Client: The target is a bacterial flavin reductase like domain-containing protein: MNMVDHRFDIVDQATYRNGMSRLGTSVSVVTTLSGGKRFGFTASAVCSVSDTPATLLVCINRGSSSFPAFEGSRYFCVNTLMPGQEEISDVFGGRMPSSDRFAHGEWGDGLTGVPVLANASVSFECELTNAVDEATHRVLFGRVIDIRENEERATLLYCMRRYLRG

The starting minibinder is: QEFNATVTLNGEELEVTEIRLVEEDEFLVTVVDPEFDETAYLEIEQDGDEVTIESVESPFDFPNLEDITIEVDIEELDALR

Structure prediction before any mutation:
């Protein structure tokens, strides 16, 4: 089979990031347990894949301090934040070294022992079923095995480089 | 407080806003991309006169380590100890 030569340039990083800043997203902290230690990172790249069965995906930067922990983990939790939890987003986004992050927020254990944020908007506890490397990231596919919801119906959003209440 | 440190992404200079000791020979460097008003955090390790970037973190799709370099005055790091 003959491949057609590349016919279109890829957008540059600045153009891409400006475009993506318009795409509103929820803000989540993705957590796992590895070697008896808790790890977590702030993520905006979370997406539903299917409800048959319940499946989501999350993207992790392979340069993240948490990446080695997720590389070997079978379970993880997606903790979507409430408005007012912007500090937790910043801390898990790198403002604190990995060992200090869990002092921020109230964390319990899920069914699998992974950290679950007590007052998140919603938490999705997942079993890893597949992973694919693409560009700078690994896409983690998770089968959702438990969901915990806040009684208050709100969520923290990020759009136009600003935190917003959803 | 100004830092004698230069962090670049694909040749573009980022603003260093904080450097802080987090473990022996390990520092957390906070950078802001002034064009996009986006923050990233670099963990760096000092080994004598050499500095390496050990990890990068940002909640909003900052590029990987391959695109980031740092130059920093070793005496400034030693002063934070």

Consultant: All structures and outcomes here are predicted, and none is measured.

Client: What do the binder replacements L9I, L28F and V56T do?

Consultant: Predicted affinity is much lower. Strand residues Leu9 and Leu28 only graze the target, whereas Val56 hydrogen-bonds backbone to backbone with target Gly63. The mutant has no reliable pose, so the cause is unclear.

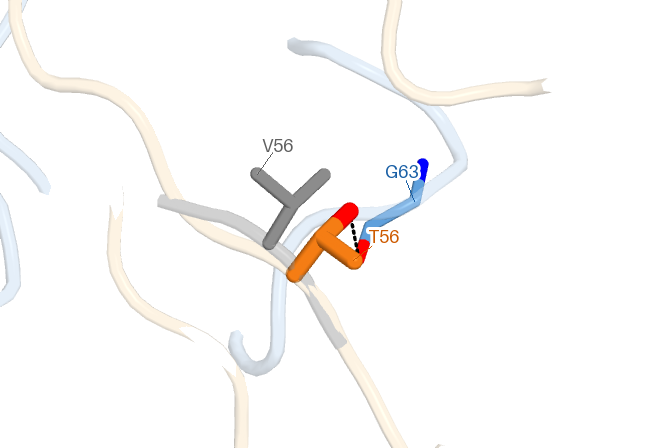
V56T by target Gly63, with the old side chain gray, the new orange and target residues blue. In every panel, a dashed line is a polar contact in that particular model; only those that persist from model to model count as bonds in the text.

Client: And L9Y alone?

Consultant: Computed binding goes up sharply. Leu9 only brushes target Gln13 and Arg17, while tyrosine rests against Gln13, probably because its ring reaches farther. Binder Phe62 and Leu65 also gain contacts. This becomes the best design so far.

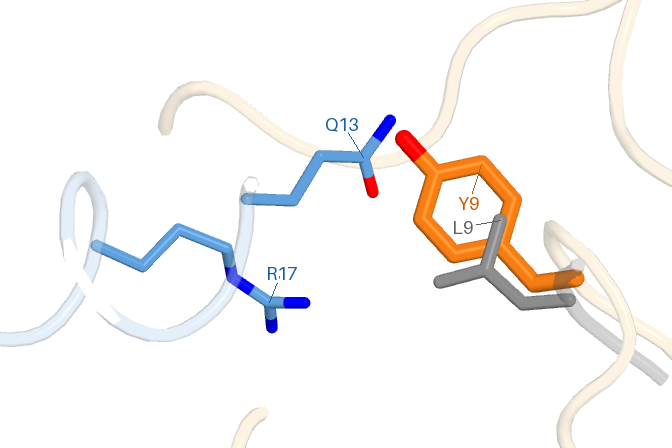
L9Y with target Gln13 and Arg17.

Client: What about adding E57D, F62L and D67E?

Consultant: That ranks worse. The shorter Asp57, on a strand, keeps its hydrogen bonds to target Ser64 and Ser65 and its salt bridge to Arg101, but loses contact with Gly93. In the following loop, Leu62 trades target Arg17 for Asn61, and Glu67 finds no lasting partner. Their effects cannot be separated.

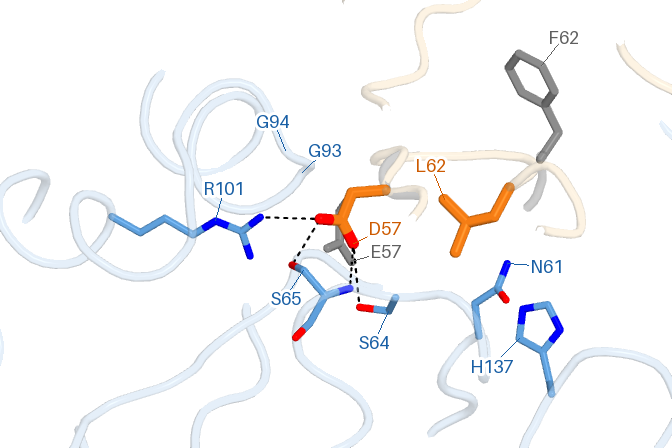
E57D and F62L with target Asn61, Ser64, Ser65 and Arg101.

Client: What does F62L do by itself?

Consultant: It is predicted to be strongly deleterious. Leucine still meets target Arg17, but binder Ser58 and Pro63 lose backbone hydrogen bonds to target Gly93 and Asn61. The ring may help position this version of the loop.

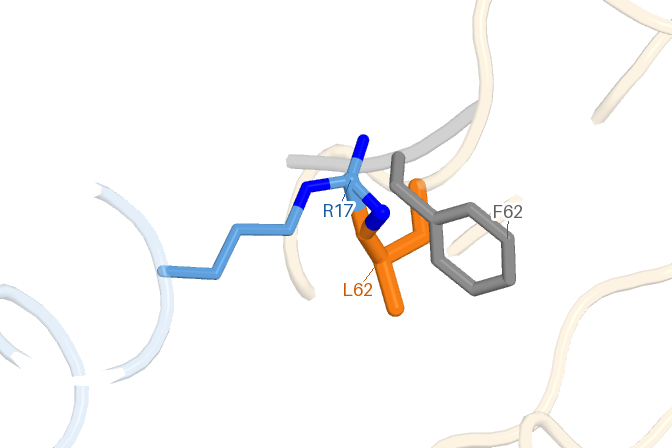
F62L with target Arg17.

Client: How about V56A, S58K and F60L?

Consultant: Computed binding goes down steeply. Ala56 retains only the backbone bond to target Gly63. Lys58 loses serine's bond to target Gly93 and brings positive charge near Arg17, which is probably repulsive. Leu60 adds target Val27 and Ser44 to its Tyr158 contact, without rescuing the mutant.

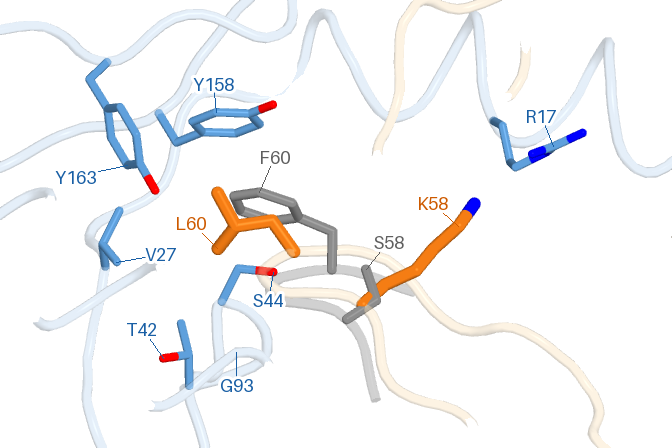
F60L and S58K with target Arg17, Val27, Ser44, Gly93 and Tyr158.

Client: And E23L, Y41D, F62E and E66W?

Consultant: The mutant ranks far worse and has no dependable pose. Glu23 and Glu66 are peripheral, but strand residue Tyr41 covers target Gly93, Gly94 and Arg95, and Phe62 leans on target Arg17. Exchanging both rings for acids may remove needed packing.

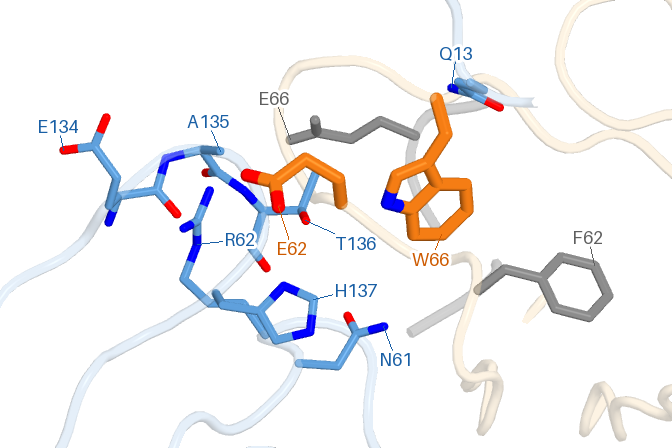
E66W and F62E, overlaid on the earlier pose, with target Asn61, Arg62, Thr136 and His137.

Client: What happens with D33E, S55Q, F60T and N64S?

Consultant: They are predicted to diminish binding greatly. Strand residue Glu33 loses aspartate's salt bridge to target Arg17 despite having the same charge, suggesting length matters. Gln55 and Thr60 still meet target Ser65 and Tyr158, but Ser64 slips from target Thr136. Binder Val56 also loses its backbone bond.

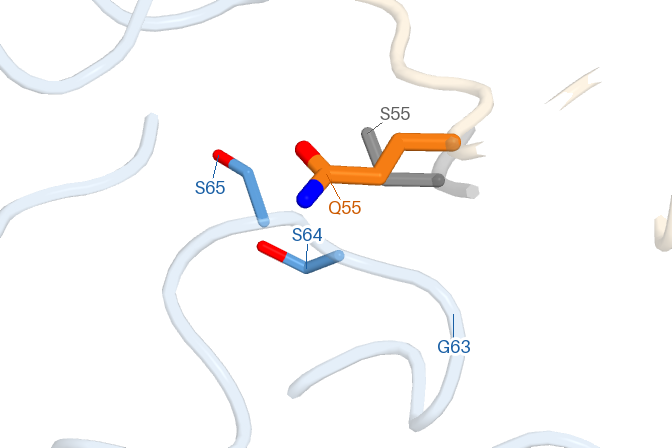
S55Q with target Gly63, Ser64 and Ser65.

Client: And E26I, F36Y, F60M and D78N?

Consultant: The set is predicted to be neutral and is not kept. Loop residue Tyr36 preserves phenylalanine's contacts with target Ala14, Arg17, Asn18 and Arg161, adding a hydrogen bond to Asn18. Met60 still meets target Tyr158. Positions 26 and 78 stay off the interface.

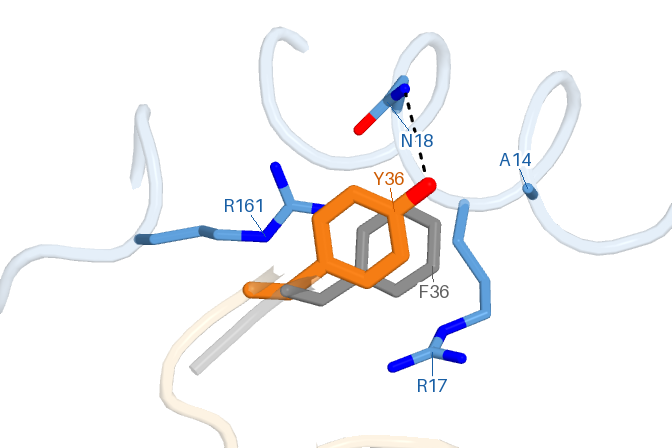
F36Y with target Ala14, Arg17, Asn18 and Arg161.

Client: What about F36L, D37E, E57D and P59I?

Consultant: Predicted affinity is higher, and all four carry forward. In the loop, Ile59 keeps proline's contact with target Thr42 and exchanges Gly93 for Tyr158, whose ring plausibly suits a branched hydrophobic partner. Leu36 gives up target Asn18 but makes a backbone bond to Arg161. Asp57 retains its polar contacts, and Glu37 has no steady partner. No single replacement can take the credit.

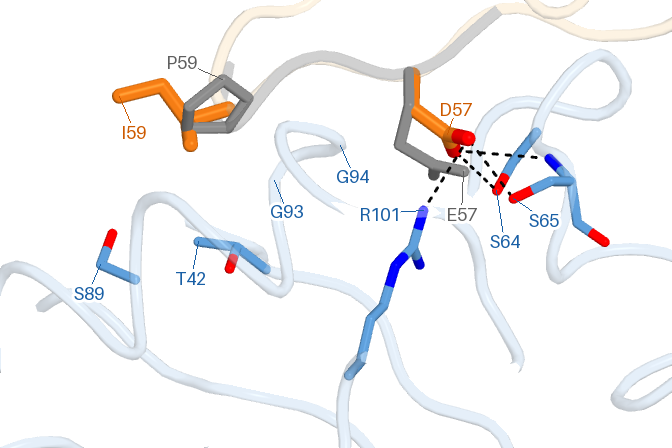
E57D and P59I with target Thr42, Ser64, Ser65, Gly93 and Arg101.

Client: How do R20K, L36Y, D61G and T69S fare?

Consultant: They rank worse than the best design so far. Lys20, on a strand, loses arginine's hydrogen bond to the backbone of target Arg95, perhaps for lack of reach. Tyr36 swaps target Arg17 for Asn18, and binder Ile59 leaves target Tyr158. Gly61 and Ser69 make little or no contact.

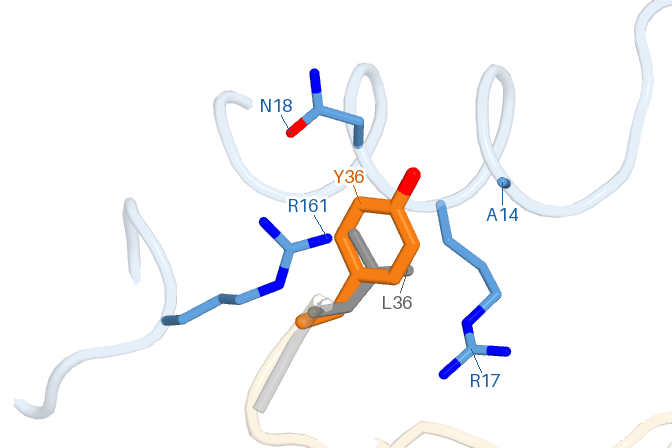
L36Y with target Ala14, Arg17, Asn18 and Arg161.

Client: And F60M, D61G and F62L together?

Consultant: This combination is predicted to boost binding and becomes the best design so far. Met60 touches target Met20 as well as Tyr158. Where Asp61 only skims the surface, glycine forms backbone hydrogen bonds to target Asn61 and His137. Leu62 adds target Tyr16 to Arg17. Each appears in an earlier mutant that fails to improve, so context seems to matter: flexible glycine may let its neighbours settle differently.

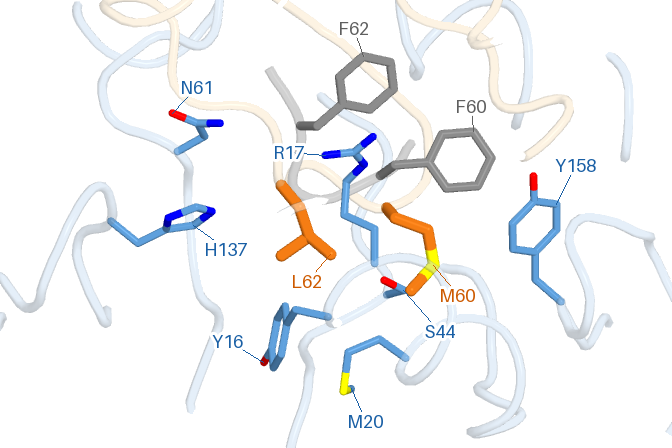
F62L and F60M with target Tyr16, Arg17, Met20 and Tyr158.

Client: What do N10L, S55P and V56Q do?

Consultant: Computed binding drops sharply, and the pose is uncertain. Leucine cannot reproduce loop residue Asn10's side-chain hydrogen bonding near target Gln13. Proline, lacking an amide hydrogen, may distort the strand where Ser55 and Val56 meet target Ser65 and Gly63.

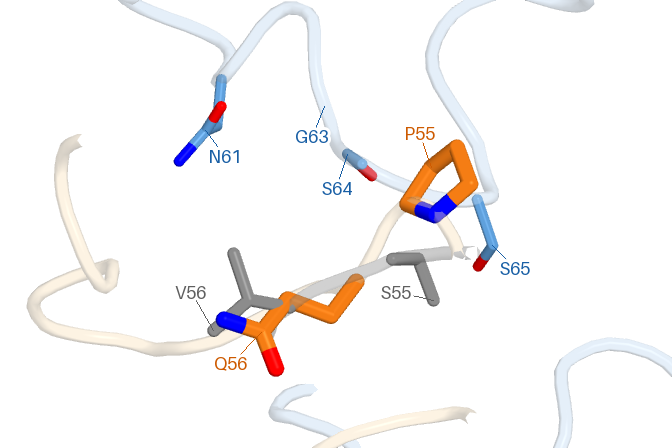
V56Q and S55P with target Gly63, Ser64 and Ser65.

Client: And the reversion M60F?

Consultant: Predicted affinity is far lower. The ring keeps target Tyr158 but trades Met20 for Ser44, while binder Ile59 and Leu62 lose target Tyr158 and Tyr16. Methionine's flexibility seems to suit this remodelled loop, although it shows no advantage in the earlier mutant containing it.

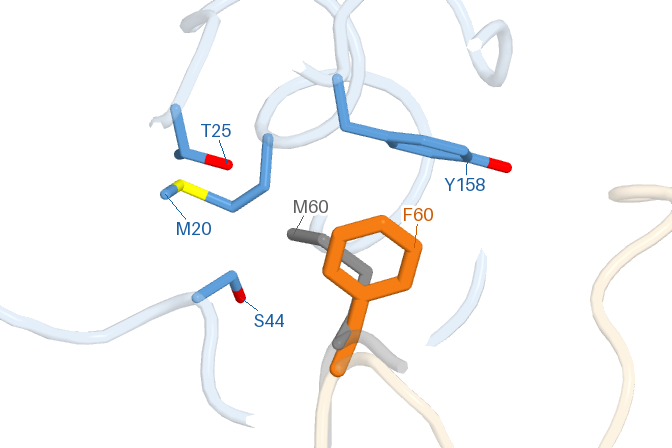
M60F with target Met20, Ser44 and Tyr158.

Client: What about S58P, L62Q and P63K?

Consultant: They are predicted to be highly deleterious, leaving no trustworthy pose. Ser58 and Pro63 make backbone bonds to target Gly93 and Asn61, so moving the proline may misshape the loop. Polar glutamine may also suit target Tyr16 less than leucine does.

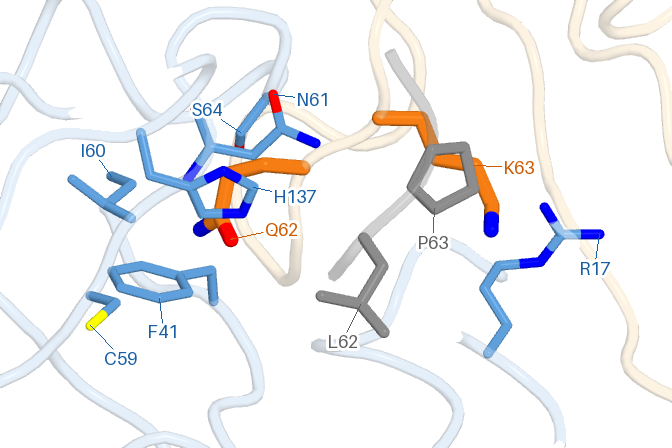
L62Q and P63K, overlaid on the earlier pose, with target Arg17, Asn61 and His137.

Client: And V22Y, Y41L and E54N?

Consultant: Computed binding goes down. Among these strand residues, Tyr22 keeps valine's contact with target Pro97 and adds a hydrogen bond to Ser99, while Asn54 stays marginal. Leu41 covers only target Gly94, losing Gly93 and Arg95, and binder Arg20 loses its hydrogen bond. A flat ring probably fits this glycine-rich stretch better.

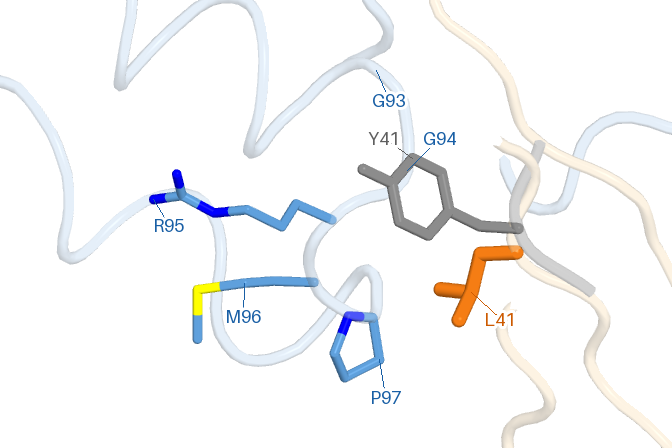
Y41L with target Gly93, Gly94 and Arg95.

Client: Which design is best overall?

Consultant: The one carrying L9Y, F36L, D37E, E57D, P59I, F60M, D61G and F62L. It ranks far better than the start, with a confidently modelled interface: QEFNATVTYNGEELEVTEIRLVEEDEFLVTVVDPELEETAYLEIEQDGDEVTIESVDSIMGLPNLEDITIEVDIEELDALR

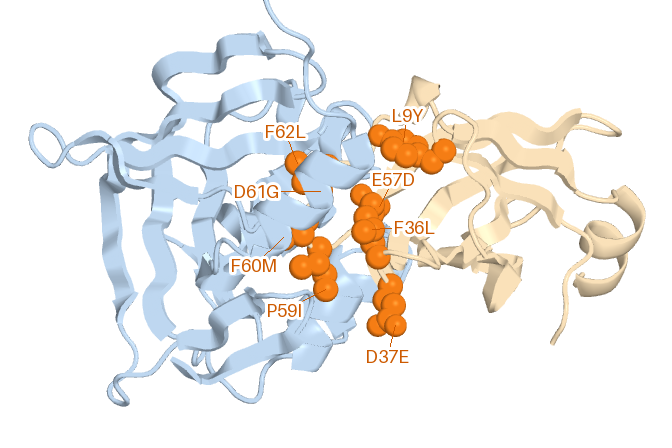
The final complex, target pale blue and binder pale orange, with changed side chains as orange spheres.

Client: What does this target want from a binder?

Consultant: The predictions favor tyrosine at binder position 9 against target Gln13 and Arg17, and flexible methionine at 60 against target Met20 and Tyr158. These have direct support from single replacements. Around Met60, they favor hydrophobic Ile59 and Leu62 with Gly61, taken as a set.

With less certainty, they favor acids at binder positions 33 and 38 facing target Arg17, and at 57 facing Arg101. Binder Leu36 covers target Ala14, while Tyr41 and Arg20 hold the target loop around Arg95. Backbone hydrogen bonds from binder positions 56, 58, 61 and 63 look worth preserving.

The predictions argue against positive charge near target Arg17, new prolines at binder positions 55 or 58, polar residues at 62, losing the ring at 41, and introducing Leu62 without the accompanying loop changes.